Q: The target is a DUF2203 family protein, with this sequence: MSLFSVPEARDELARLRPVLAEIVVLRADAAELAASLQDGGPPTDLGGLPEFKAAQARLDDLMSSVQATGAELKGFAPLLVDFPAELDGVPVLLCWLEGDEGLTWYHRADLGFAGRRPLP

The starting minibinder is: LKELVNQFYDAVKEMQRNPSYESAKRVLQLAAEALERIANDPGLEYNEADVGIIFFMSFIAHMTVFMTTGDLDKIREQEEVLRRIKEAFNQLS

The two are predicted to dock like this:
Amino acid sequence: MSLFSVPEARDELARLRPVLAEIVVLRADAAELAASLQDGGPPTDLGGLPEFKAAQARLDDLMSSVQATGAELKGFAPLLVDFPAELDGVPVLLCWLEGDEGLTWYHRADLGFAGRRPLP
Amino acid sequence: LKELVNQFYDAVKEMQRNPSYESAKRVLQLAAEALERIANDPGLEYNEADVGIIFFMSFIAHMTVFMTTGDLDKIREQEEVLRRIKEAFNQLS
């Protein structure tokens, strides 16, 4: 398991910003398409099943790109990205939640998201 | 299969109305069962749109698990269910 320093994770998040932004757009498109494809669902101008499959395929590619950096995509709506790290010898996850301006939170690896704290 | 997919859609409506670990868990369990049944029976007729919708809603349900419980064992259990869902979906695509 590779570990990030705080500066490395911040740099990686900065590089991932366009990828994460595209995921957000496609997630909304896919949600609208999915709803329209169910019986009695609202109509959409985005298209039908081919457009839904294309959106899903692109989302899969983008999420794989996030994972390839060593970051962990723990949540999809809202997005939650964890960067494995270590603070003072303690295993932690540096975490970014959709809407955060930067990487300023962490939680201990053994406590999960409920243990979320601001980085010092 | 039709009954299982209908149960899935009912579970999704319940999770949307009342998000909780239990409602999200049920969505993930039904998703895994549905996609695995389709993947393991080559002659089974199925609606391709349902496969896509089940897969998409699995990520929503997984996030609901993560946001509604702090229990690491429950989170790990549902991450494994999601892995099964992805594997079944990949066999179908």

A: The structures and the changes in binding described here are all computed predictions, not measurements.

Q: What does I60L, in the binder's third helix, do?

A: It is predicted to be harmless, with no gain, so the starting design remains the baseline. Leucine rests against target F76 just as isoleucine does. The two are equal in size and similarly nonpolar, which probably makes them interchangeable here.

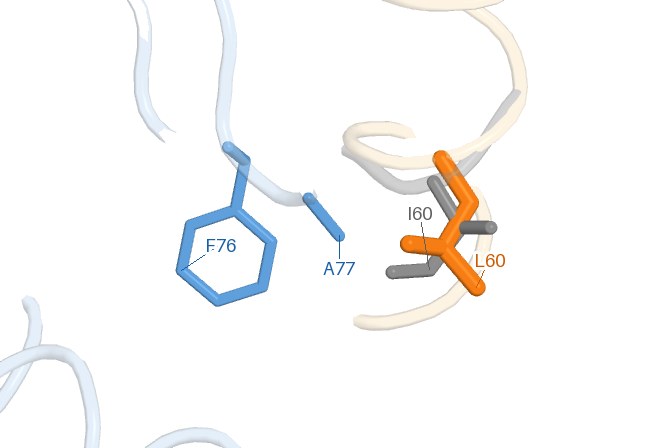
I60L beside target F76 and A77, with the old side chain in gray, the new one in orange and target residues in blue. Only one of the repeated predictions is pictured each time, with dashes for its possible hydrogen bonds; a bond that most other predictions lack is treated as absent in the text.

Q: And F56Y, a turn earlier on that helix?

A: This variant is expected to be a far weaker binder. Binder F56 lies against target A30, A31 and F76, while the tyrosine version has no reliably predicted position on the target. Tyrosine adds only a hydroxyl, so this nonpolar patch may lack either room or a hydrogen-bond partner for it.

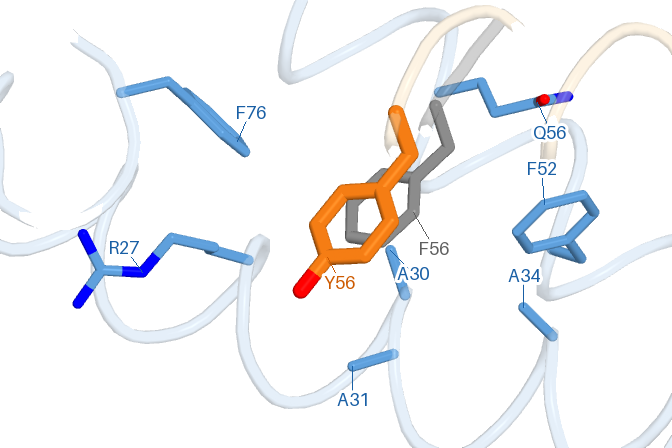
F56Y among target residues including A30, A31 and F76.

Q: How does F59L, also in helix 3, fare?

A: The swap is predicted to be very helpful, and it enters the baseline. The phenylalanine touches target M63 and F76, whereas leucine keeps only F76. Elsewhere, binder K86 gains a salt bridge to target D60. Perhaps the ring is too bulky here, and a smaller nonpolar side chain lets the binder settle better.

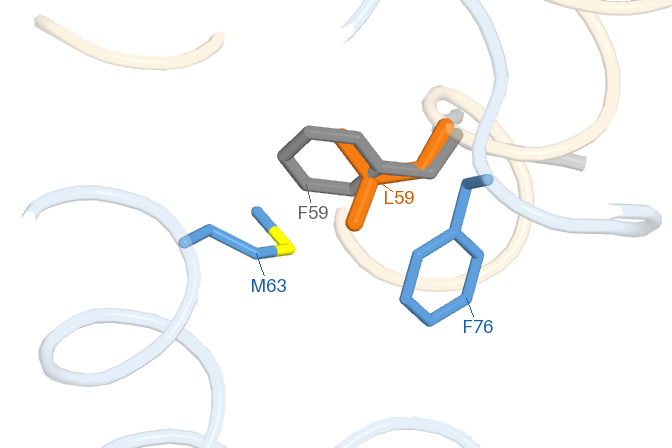
F59L with target M63 and F76.

Q: What about G52Y+G70L, in helix 3 and the loop after it?

A: The pair is predicted to be neutral and is not kept. Binder G52 makes a backbone hydrogen bond to target Q56, and tyrosine instead lies against target F52, K53 and Q56. Binder position 70 goes from grazing target G112 to grazing A114. Binder F55 and F56 also gain contact with target Q56 and F52, respectively. The contacts do not explain why this extra packing brings no benefit.

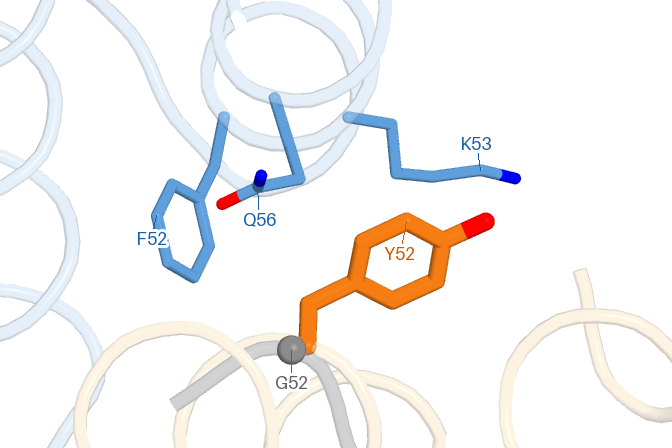
G52Y with target F52, K53 and Q56.

Q: What comes of A49V+F56M, both in helix 3?

A: A much weaker binder is expected. Valine keeps the alanine's contact with target L37. Methionine holds on to target A30 but trades R27, A31 and F76 for F52 and Q56. Binder I53 shifts from target L37 and F52 toward Q38, which binder Y9 no longer reaches. A flexible chain may be a poor substitute for the flat ring, though this trial cannot separate the swaps.

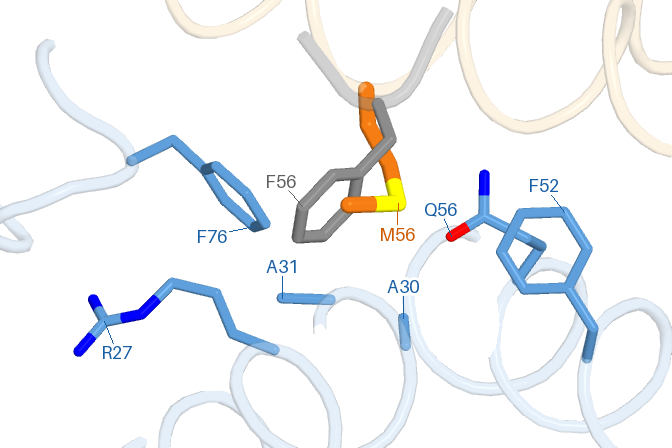
F56M among target R27, A30, A31, F52, Q56 and F76.

Q: And F56W+F66W, in the same helix?

A: Together they are predicted to be very harmful. In the baseline, binder F56 meets target R27, A30, A31 and F76, and binder F66 meets target K74, L80 and F113. With the tryptophans, no dependable arrangement of the complex emerges. Either larger ring could be too big for its site.

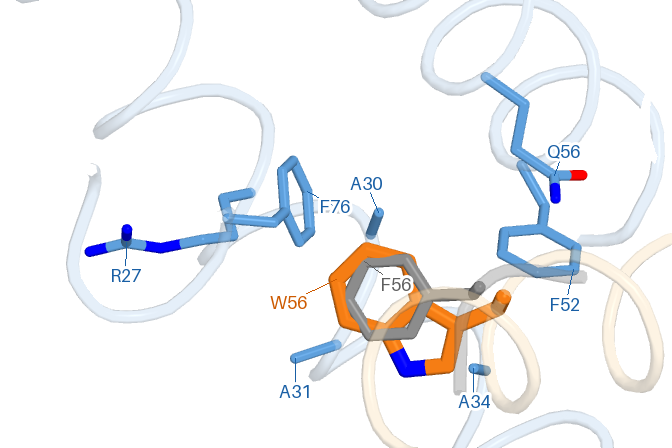
F56W with target residues including R27, A30, A31 and F76.

Q: What does F55Y do in helix 3?

A: It is predicted to be harmless, and the baseline stays as it is. Binder F55 only brushes target Q56, while tyrosine touches target D60 and hydrogen-bonds to it. A hydroxyl suits a carboxylate, but the bond may do little more than repay the cost of taking both groups out of water.

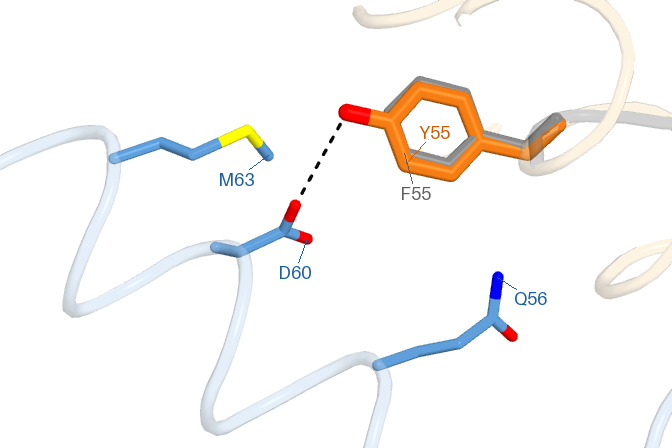
F55Y near target Q56, D60 and M63.

Q: How about A49G+L59F, again in helix 3?

A: This is expected to be a far weaker binder. Binder A49 and L59 touch target L37 and F76, respectively, but the variant cannot be placed with confidence. L59F undoes the earlier favorable swap and is a likely contributor. Glycine may add to the damage by removing a methyl group and loosening the helix.

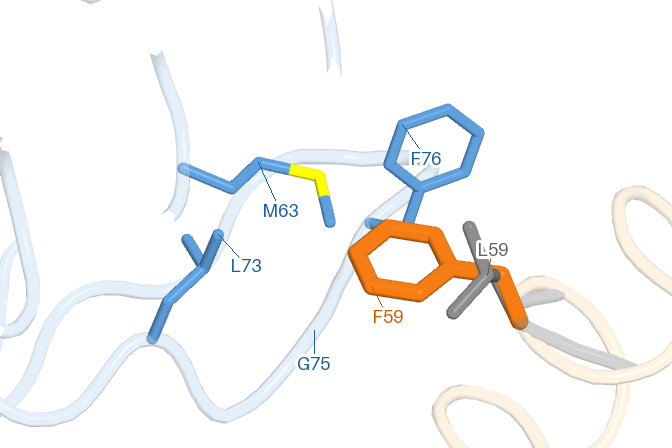
L59F, laid onto the earlier design's pose, with target M63, L73, G75 and F76.

Q: What happens with I60D?

A: The swap is predicted to be severely harmful. Isoleucine sits against target F76, and with aspartate the binder's placement becomes uncertain. Since leucine is tolerated, the likely problem is burying a negative charge against a nonpolar ring.

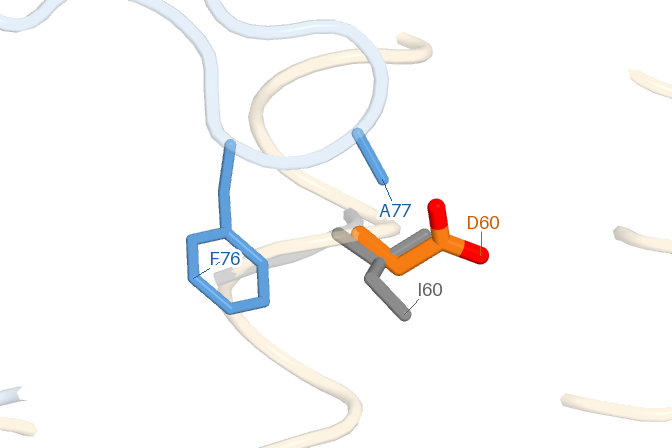
I60D beside target F76 and A77.

Q: And the neighboring swaps F55L+F56S?

A: The result is expected to be a much weaker binder, with no trustworthy bound structure. Binder F55 only skims target Q56, whereas binder F56 covers target R27, A30, A31 and F76. Small, polar serine could hardly fill that space, making it the likelier cause, although neither swap is tested alone.

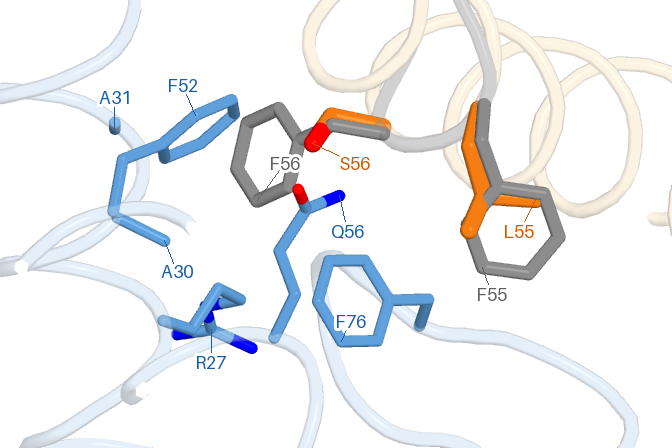
F55L+F56S, laid onto the earlier design's pose, with target R27, A30, A31, F52, Q56 and F76.

Q: What about M63Q+F89H, in helices 3 and 4?

A: Predicted binding is about the same, so neither is carried forward. Binder M63 lies against target G75, P78 and L80, while glutamine meets target A77. Binder position 89 exchanges a glancing contact with target Q56 for one with D60. The salt bridge from binder K86 to target D60 disappears, suggesting that it is dispensable.

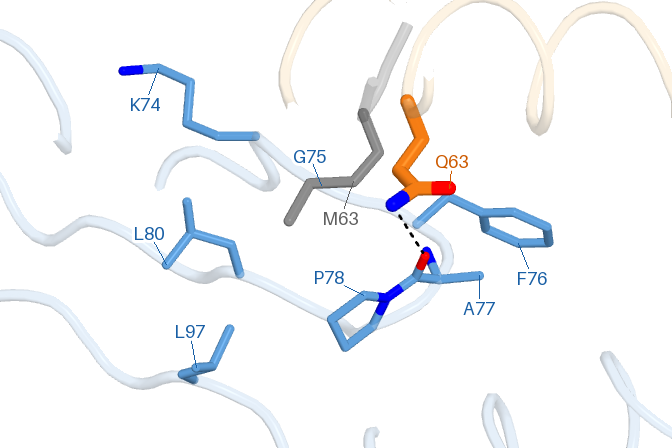
M63Q with target residues including G75, A77, P78 and L80.

Q: How does L72Q, in helix 4, turn out?

A: It is predicted to be harmless, but is not adopted. Leucine rests on target D110, and glutamine only lightly touches the target loop from A109 to G112. The leucine's packing apparently contributes little, as is plausible beside a charged residue.

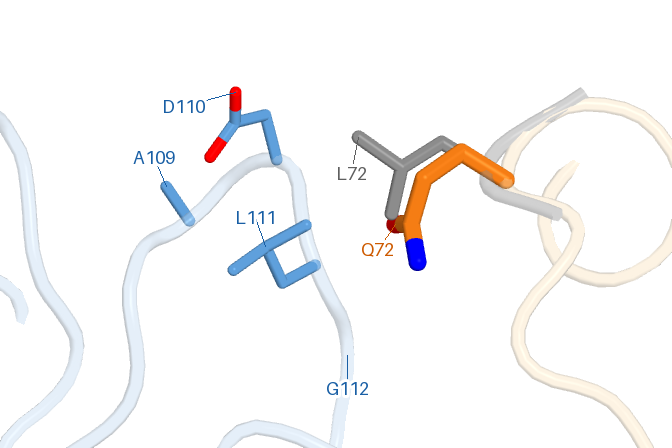
L72Q near target A109, D110, L111 and G112.

Q: And E79D, further along that helix?

A: No real change in binding is expected, and the baseline holds. Glutamate just reaches target K74, and the shorter aspartate has no lasting contact with the target. Despite the opposite charges, that pairing seems too marginal to matter.

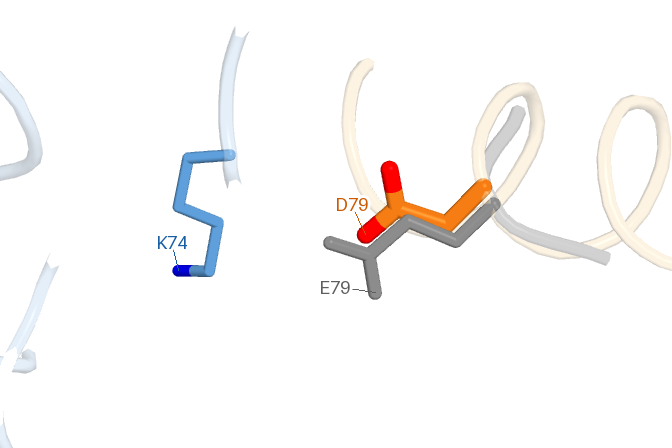
E79D with target K74.

Q: What does G52W+F55Y do in helix 3?

A: This variant is expected to be a stronger binder, and it becomes the baseline. In place of the glycine's backbone hydrogen bond to target Q56, tryptophan spreads across target F52, K53 and Q56. Binder Y55 turns a faint touch on target Q56 into packing against Q56 and D60, with a hydrogen bond to D60. Binder A49 gains target L49, and binder F56 gains target A34 and F52, while binder K86 loses its salt bridge.

F55Y alone is neutral, so the tryptophan appears necessary, acting either by itself or with the tyrosine. Its broad ring may cover this surface better than the tyrosine of G52Y+G70L, which reaches the same residues without a gain.

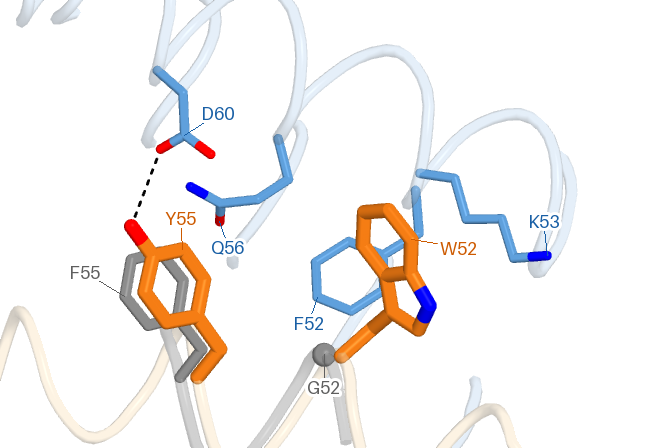
G52W+F55Y with target F52, K53, Q56 and D60.

Q: What is the outcome of F56P?

A: It is predicted to be highly harmful. Binder F56 now nestles among target A30, A31, A34, F52 and F76, and the proline variant has no reliable fit to the target. Proline removes the ring and lacks the backbone NH that a helix uses, so both packing and helix shape probably suffer.

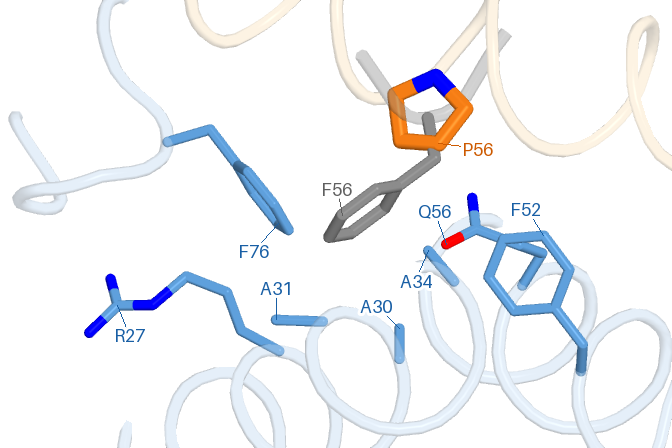
F56P among target residues including A30, A31, A34, F52 and F76.

Q: And L59Y+L72H, in helices 3 and 4?

A: A weaker binder is expected. Tyrosine still touches target F76 as leucine does, histidine keeps only a slight contact with target D110, and binder M63 loses target L80. Position 72 tolerates glutamine, and position 59 fares worse with phenylalanine, so the ring at 59 is the more plausible cause, though it is not isolated here.

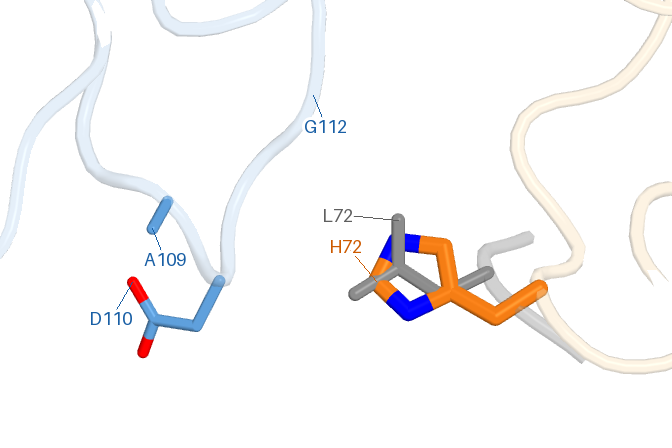
L72H near target A109, D110 and G112.

Q: What about M63T, in helix 3?

A: This swap is predicted to be very helpful and joins the baseline. Methionine lies against target G75, P78 and L80. Threonine sits against target G75 and A77 and hydrogen-bonds to the backbone of target F76 and A77. Loops often leave backbone groups available, and a short side chain with a hydroxyl seems well placed to use them. Glutamine, tried alongside F89H, brings no gain, so geometry probably matters as well as polarity.

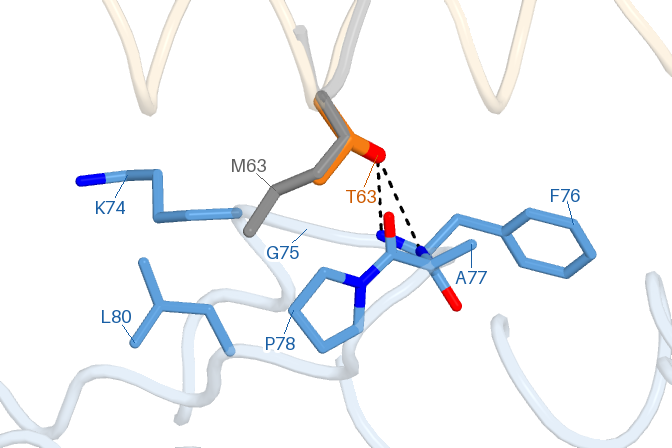
M63T with target K74, G75, F76, A77, P78 and L80.

Q: How does F56R fare?

A: It is predicted to be harmful. Arginine keeps the ring's contacts with target A30, A31 and F52 but loses A34 and F76. Binder E48, A49 and I53 also lose their packing against target K53, L49 and L37, respectively. Arginine's hydrocarbon stem may partly stand in for the ring, while its charged tip suits the patch poorly.

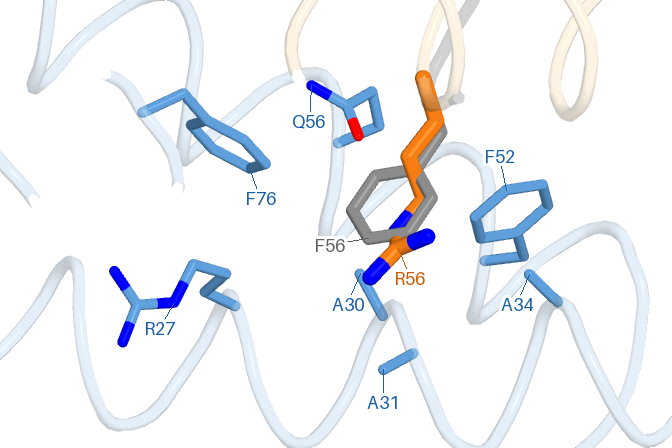
F56R among target residues including A30, A31, A34, F52 and F76.

Q: And K86Q, in helix 4?

A: The swap is predicted to be harmless, and the baseline is unchanged. Binder K86 has no persistent target contact in this baseline, and neither does glutamine, so there is apparently little to lose or gain.

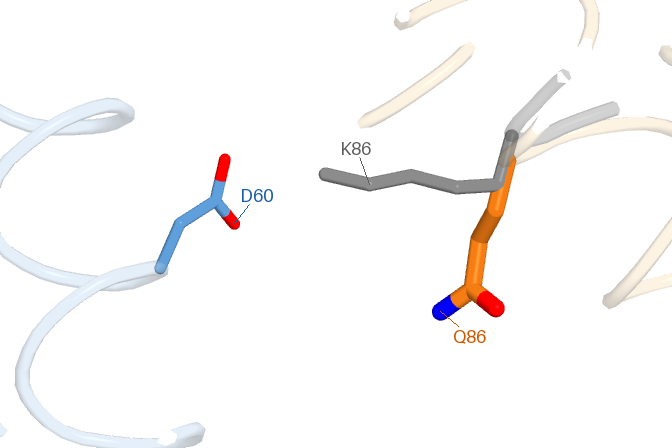
K86Q with target D60.

Q: Which design is best overall?

A: The one carrying G52W+F55Y+F59L+M63T. It is expected to be a far stronger binder than the start, and its interface is predicted with confidence.

Its sequence is: LKELVNQFYDAVKEMQRNPSYESAKRVLQLAAEALERIANDPGLEYNEADVWIIYFMSLIAHTTVFMTTGDLDKIREQEEVLRRIKEAFNQLS

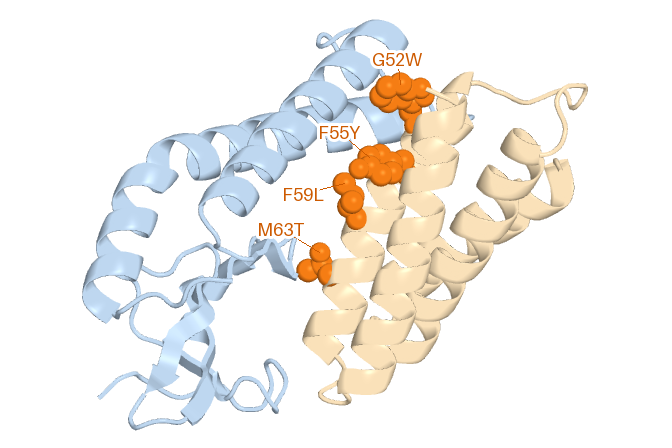
The whole final complex, with the target in pale blue, the binder in pale orange and side chains that differ from the start as orange spheres.

Q: What does this target want from a binder?

A: The predictions favor a largely nonpolar face on binder helix 3, centered on phenylalanine at 56, which fits among target A30, A31, A34, F52 and F76. Every variant replacing it fares worse. Beside it, binder positions 59 and 60 suit medium aliphatic side chains against target F76: leucine at 59, and isoleucine or leucine at 60.

Around that core, they favor threonine at binder 63, bonding to the target's loop backbone, and tryptophan at binder 52 over target F52, K53 and Q56, accompanied by tyrosine at binder 55 reaching target D60. Binder I53 against target A34, L37 and F52, binder F66 and M67 against target F113, and the salt bridge from binder E48 to target K53 extend the modelled interface, though no trial isolates their value.

Binder positions 72, 79 and 86 tolerate the single swaps tried. The predictions argue against replacing binder F56, putting an aromatic ring at binder 59, or placing a negative charge at binder 60.